User: The target is a DUF3820 family protein from Pseudomonadota, possibly just one domain of it: MNPEKLKLLVAREMPFGKYQGRLLADLPGDYLNWFARQGFPAGELGSLLALMHEIDHNGLSALLDPLRTRPREPLRPGPSKTPIRFN

The starting binder is a nanobody: QVQLVESGGGPVEAGGSLRLSCAASGRSLDDYNSAWFRQAPGKEREFLSVLYTSPGYTSIADSVKGRFTMSRDPAKITVYLQMNGLKPEDTAVYYCAAGPADSYIPATGRGVDLDWGQGTQVTVSS

Where does it sit?

Reply: It is modeled against the target's loop residues Pro15, Phe16, Gln20 and Gly39 to Ala42, and helical Trp34, Phe35, Gln38 and Leu45. The binder's CDR2 residues Tyr52, Pro55 and Tyr57 gather around Pro15 and Phe16, while framework Phe47 meets Ala42. Its CDR3 Tyr104 lies against Phe16, Trp34, Phe35, Gln38 and Pro41, hydrogen-bonding to the Gly39 backbone. Numbering is sequential along each chain. All structures and binding effects here are computed estimates, untested by experiment.

User: Each step is compared with the incumbent, the best design so far. Would the binder bind better or worse after Y104F+G111S?

Reply: Worse, the prediction says. Phenylalanine lacks the hydroxyl of the binder's Tyr104, and CDR3 Gly111 has no stable target contact to lose. The variant cannot be placed reliably, so the cause is unclear.

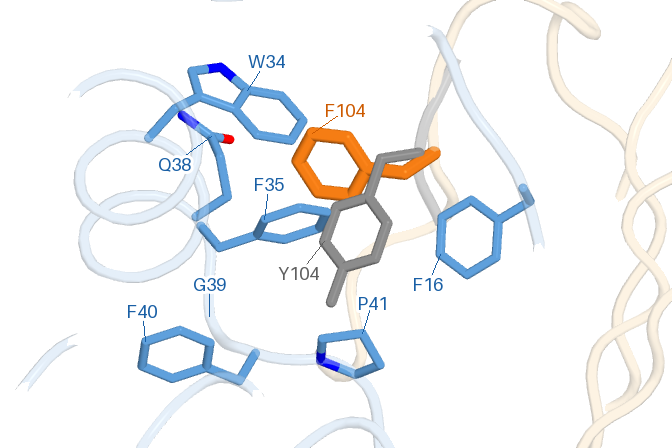
Y104F overlaid on the earlier pose near target Phe16, Trp34 and Gly39, with the old side chain gray, the new orange and target residues blue. Dashes in these pictures mark polar contacts in a single prediction; a bond that most other predictions lack is treated as absent in the text.

User: Does S54R+P55S+A107D weaken predicted binding?

Reply: No, it strengthens it, and this becomes the incumbent. In CDR2, Ser55 keeps proline's contact with target Pro15 and adds a hydrogen bond to its backbone, which proline cannot donate. Arg54 only grazes target Gln20, while CDR3 Asp107 sits more firmly against target Ala42 than alanine does. No substitution can be credited alone.

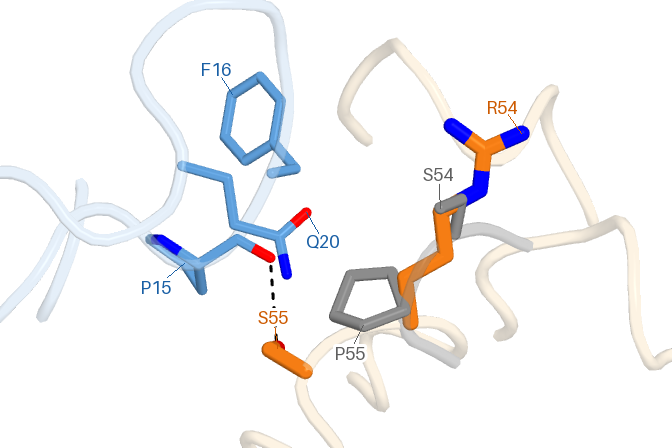
P55S and S54R beside target Pro15, Phe16 and Gln20.

User: Would Y52W+Y57L+Y104M disrupt binding to the target?

Reply: Yes, predicted binding is severely disrupted, and no reliable pose emerges. In the incumbent, Tyr52 covers target Pro15, Phe16 and Leu45, Tyr57 touches Pro15, and Tyr104 fills the aromatic patch, now including Phe40. Reshaping them together may spoil the fit.

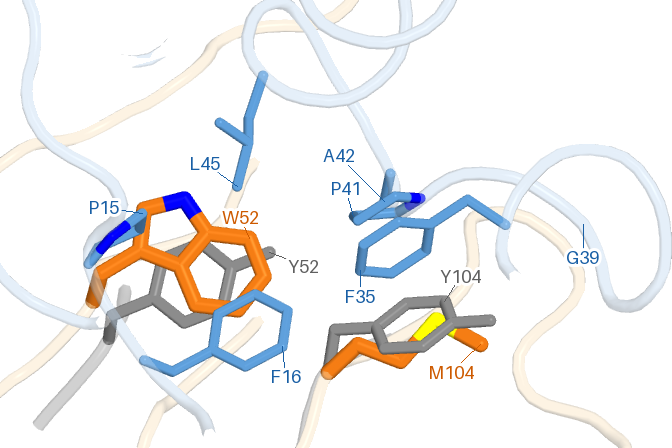
Y104M and Y52W near target Pro15, Phe16, Phe35 and Leu45.

User: Does I105V+P106T improve binding to the target?

Reply: Yes, in the prediction, so both CDR3 substitutions carry forward. Val105 preserves the backbone-to-backbone hydrogen bond with target Ala42, and Thr106, like proline, only brushes that loop. The binder's Asp107 gains a hydrogen bond to the target's Gly43 backbone, while Phe47 loses contact with Gly43. Removing proline may let CDR3 settle differently.

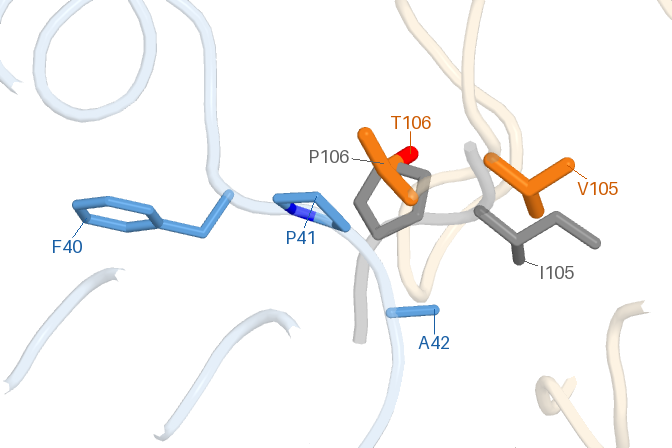
I105V and P106T along target Phe40, Pro41 and Ala42.

User: Is Y52H+R54S+S55A predicted to be better, worse or a tie?

Reply: Worse. The binder's His52 keeps target Phe16 but loses Pro15 and Leu45, Ser54 has no lasting contact, and Ala55 loses the bond to Pro15. The pose shifts and binder Tyr57 reaches Leu45, apparently without making up the loss.

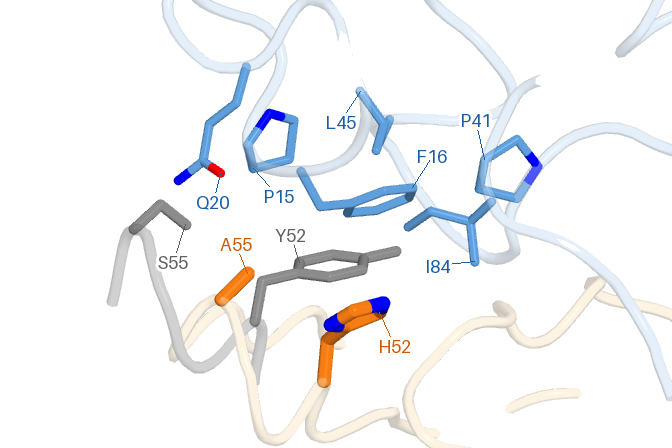
Y52H and S55A near target Pro15, Phe16 and Leu45.

User: Would ordering Y104L+G111A give me a better binder than I have now?

Reply: No, a worse one is expected. The binder's Leu104 touches target Trp34, Phe35 and Phe86, but loses Phe16 and the Gly39 bond; Ala111 makes no stable contact. The pose moves, and although binder Tyr57 gains Phe16 and Leu45, Tyr52 loses Pro15 and Leu45, and Ser55 loses its hydrogen bond.

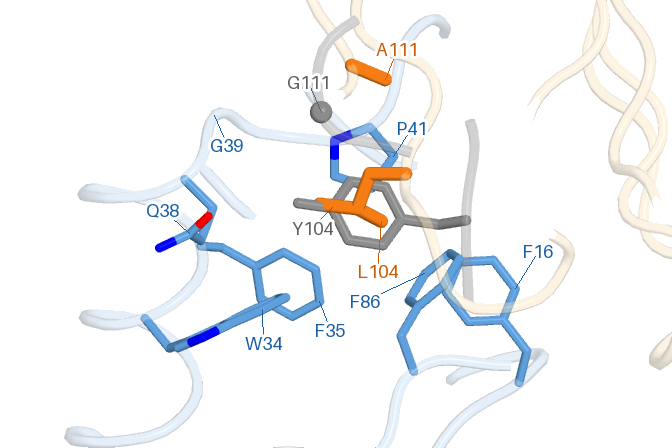
Y104L and G111A, with target Trp34, Phe35 and Phe86.

User: Would binding be better or worse after S55R+Y57H+P100K?

Reply: Worse, by the model's estimate. The binder's Arg55 trades the Pro15 backbone bond for a salt bridge with target Glu13 and, along with Arg54, rests against Gln20. His57 still meets Pro15, and CDR3 position 100 remains without stable contact. An exposed salt bridge may be poor compensation, though the other substitutions could be responsible.

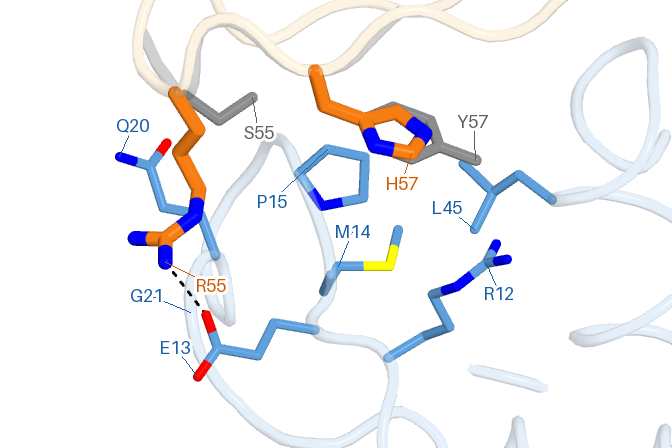
S55R and Y57H near target Glu13, Pro15 and Gln20.

User: Does Y104D weaken binding?

Reply: Yes, sharply, according to the prediction, and the binder's placement becomes uncertain. Tyrosine lies among target Phe16, Trp34, Phe35 and Phe40, where burying a negative charge would probably be costly.

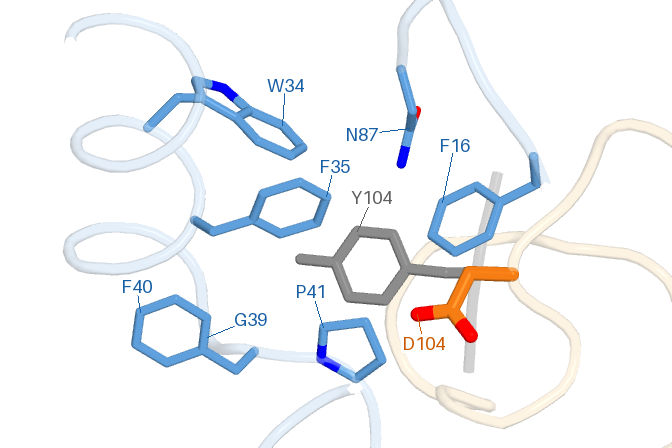
Y104D among target Phe16, Trp34, Phe35 and Phe40.

User: Would D107F disrupt binding?

Reply: Yes, predicted binding suffers. The binder's Phe107 lies against target Ala42 and Gly43 but loses aspartate's bond to the Gly43 backbone. A bulky ring may suit this loop edge poorly.

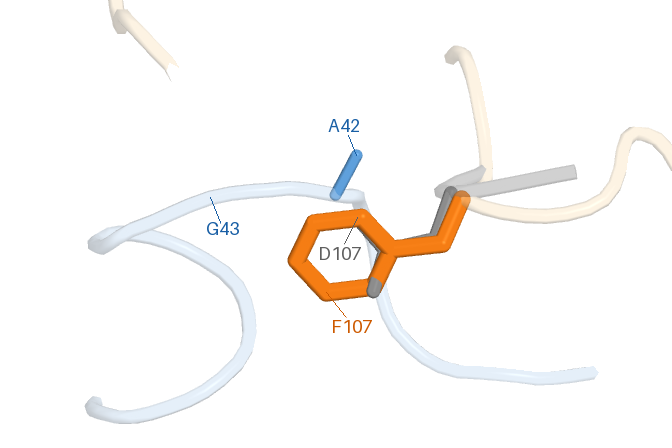
D107F beside target Ala42 and Gly43.

User: Does Y52G+Y57F+D107L improve binding?

Reply: No, it makes predicted binding much worse, leaving no trustworthy pose. The binder gives up the ring covering target Pro15, Phe16 and Leu45, the hydroxyl at position 57 and the carboxylate beside Gly43. Their separate costs are unknown.

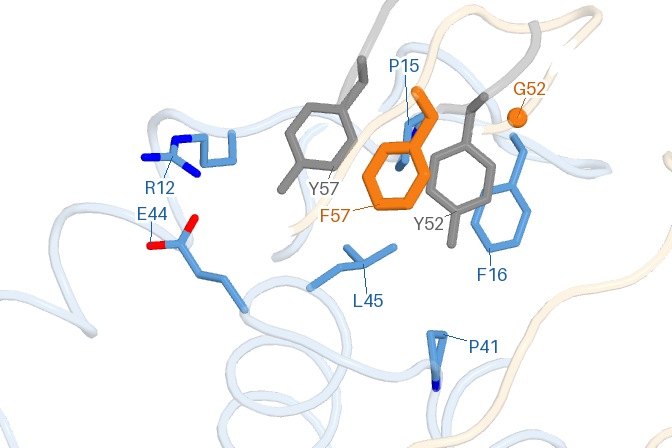
Y57F and Y52G near target Pro15, Phe16 and Leu45.

User: How would you tag Y104G: better, worse or tie?

Reply: A predicted tie, so the incumbent stays. The binder's Gly104 merely skims target Phe16, giving up tyrosine's broad contact and its Gly39 bond. The contacts do not explain the tie, which cautions against calling this ring essential. An ill-suited side chain may cost more than none.

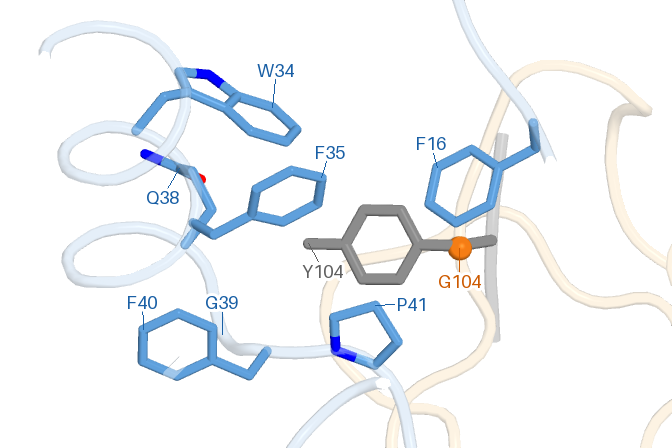
Y104G beside target Phe16, Trp34, Phe35 and Gly39.

User: Would ordering Y52D get me a better binder?

Reply: No, the prediction is a worse one. The binder's Asp52 scarcely reaches target Phe16 and leaves Pro15 and Leu45, while Ser55 no longer rests against Pro15. Binder Tyr57 picks up Leu45 and Thr106 picks up Gly39, but a short, charged side chain seems a poor cover for this hydrophobic surface.

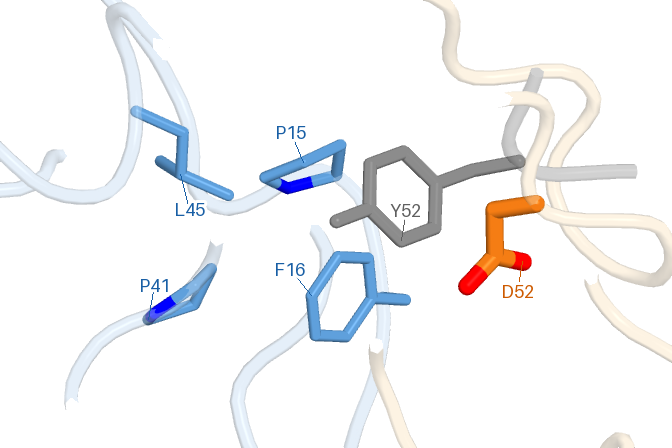
Y52D near target Pro15, Phe16 and Leu45.

User: Would the binder do better or worse with Y52W+S55Y?

Reply: Far worse, as modeled, with no dependable placement. Both binder positions contact target Pro15 in the incumbent, so enlarging them may crowd that spot and sacrifice serine's hydrogen bond.

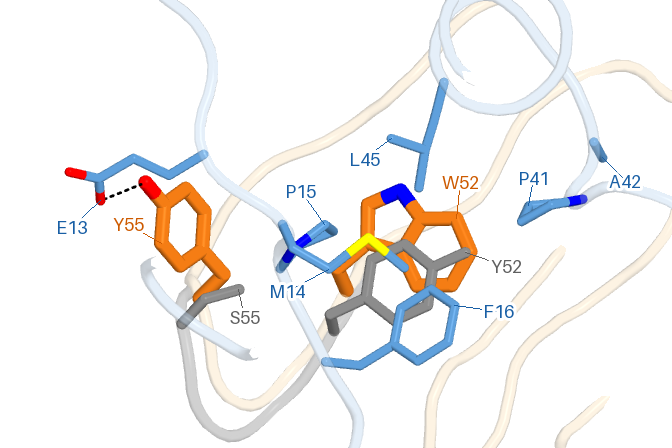
Y52W and S55Y around target Pro15 and Phe16.

User: Does Y57I+S103E+G111A weaken binding?

Reply: Yes, it is predicted to. The binder's Ile57 keeps target Pro15, CDR3 Glu103 loses serine's faint touch on Phe16, and Ala111 makes no stable contact. Binder Phe47 regains Gly43 and Lys65 forms a salt bridge with target Glu44, so the contacts leave the decline unexplained.

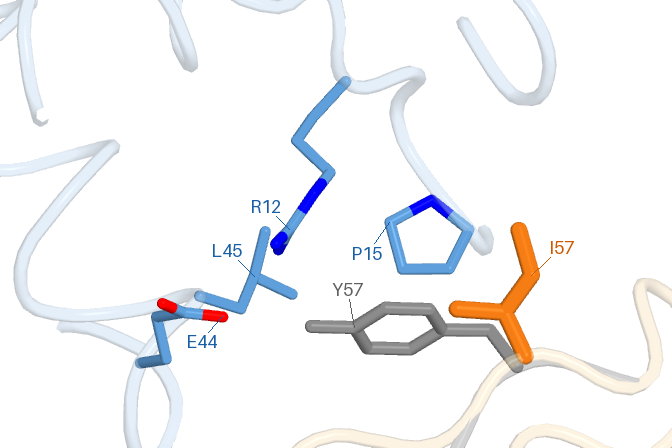
Y57I near target Pro15, Glu44 and Leu45.

User: Would S103N+D107A disrupt binding?

Reply: No, predicted binding looks undisturbed, and the incumbent stands. The binder's Asn103 lightly touches target Phe16 and Asn87, while Ala107 loses the Gly43 bond and only grazes Ala42. That bond may be dispensable unless asparagine compensates, suggesting that phenylalanine's problem at 107 is bulk.

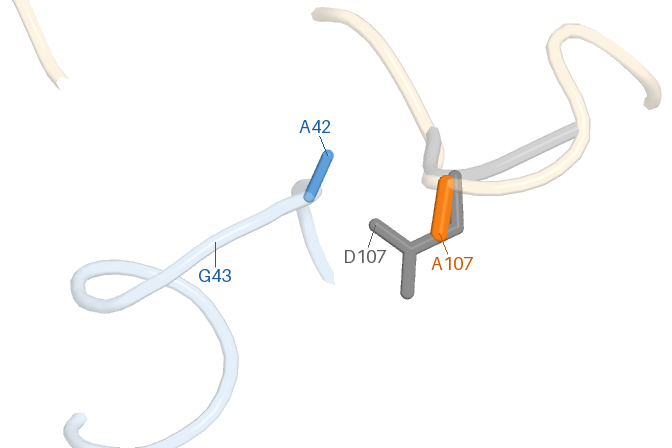
D107A beside target Ala42 and Gly43.

User: Does Y104T+V105I+G111E improve binding?

Reply: No, it makes modeled binding worse. The binder's Thr104 keeps target Phe35, Pro41 and the Gly39 bond but loses Phe16, Trp34 and Phe40. Ile105 retains the Ala42 backbone bond, Thr106 gains Gly39, and Glu111 finds no stable partner. Since glycine at 104 ties, lost ring contacts alone are an incomplete explanation.

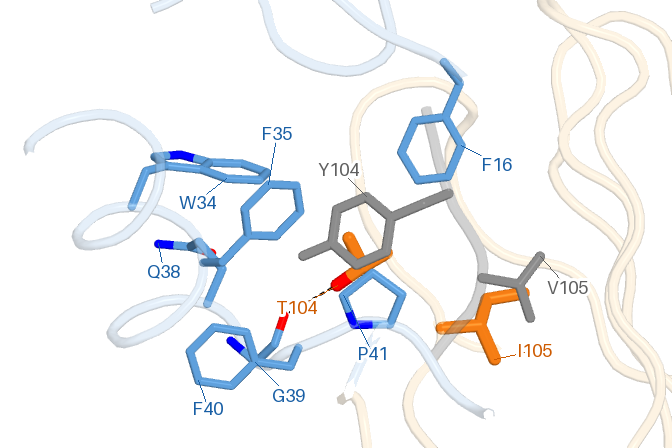
Y104T and V105I near target Phe35, Gly39 and Pro41.

User: Which tag does L114I get: better, worse or tie?

Reply: Better, by a large predicted margin, making it the incumbent. Neither leucine nor isoleucine at this CDR3 position has a stable target contact. Elsewhere, binder Phe47 regains target Gly43, Tyr57 hydrogen-bonds to Glu44, and Thr106 settles against Gly39. Isoleucine's branching near the backbone may adjust how the loop is held, an indirect effect.

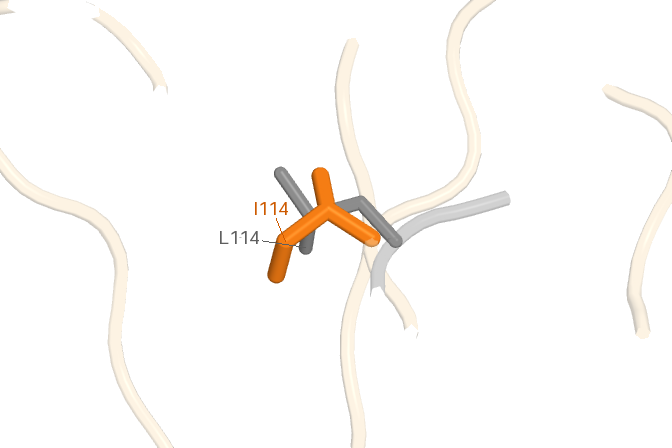
L114I, with no target residue close enough to be drawn.

User: Which design is best overall?

Reply: The one carrying S54R+P55S+I105V+P106T+A107D+L114I, predicted to bind far better than the start, with a confidently modeled interface: QVQLVESGGGPVEAGGSLRLSCAASGRSLDDYNSAWFRQAPGKEREFLSVLYTRSGYTSIADSVKGRFTMSRDPAKITVYLQMNGLKPEDTAVYYCAAGPADSYVTDTGRGVDIDWGQGTQVTVSS

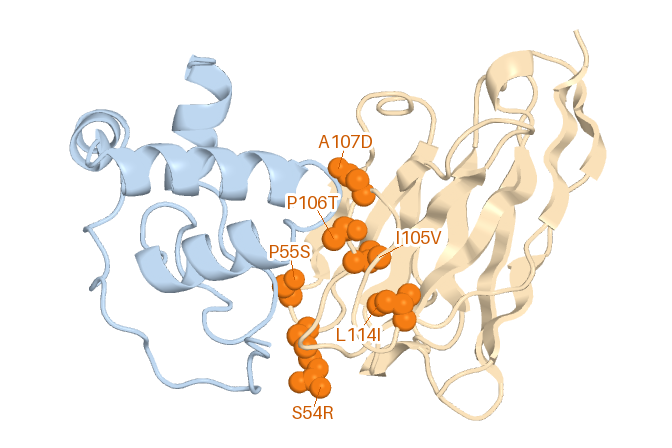
The final complex, with the target pale blue, the binder pale orange and side chains differing from the start as orange spheres.

User: What does this target want from a binder?

Reply: The predictions favor hydrophobic cover bordered by hydrogen bonds to the target's backbone. In the binder's CDR2, they favor Tyr52 over target Pro15, Phe16 and Leu45, a small donor such as Ser55 for the Pro15 backbone, and Tyr57 reaching Pro15 and Glu44. Framework Phe47 covers target Ala42 and Gly43.

In CDR3, Tyr104 fills the patch around target Phe16, Trp34, Phe35 and Phe40 and bonds to Gly39, although glycine does about as well. The binder's Val105 backbone pairs with Ala42, Thr106 meets Gly39, compact Asp107 bonds to the Gly43 backbone, and Arg110 to the Gln38 backbone. Away from the interface, isoleucine is favored at binder position 114.

The predictions argue against aspartate at binder positions 52 or 104, a bulky ring at 107 and, less certainly, enlarging 52 and 55 together. New salt bridges at the rim do not by themselves ensure a predicted gain.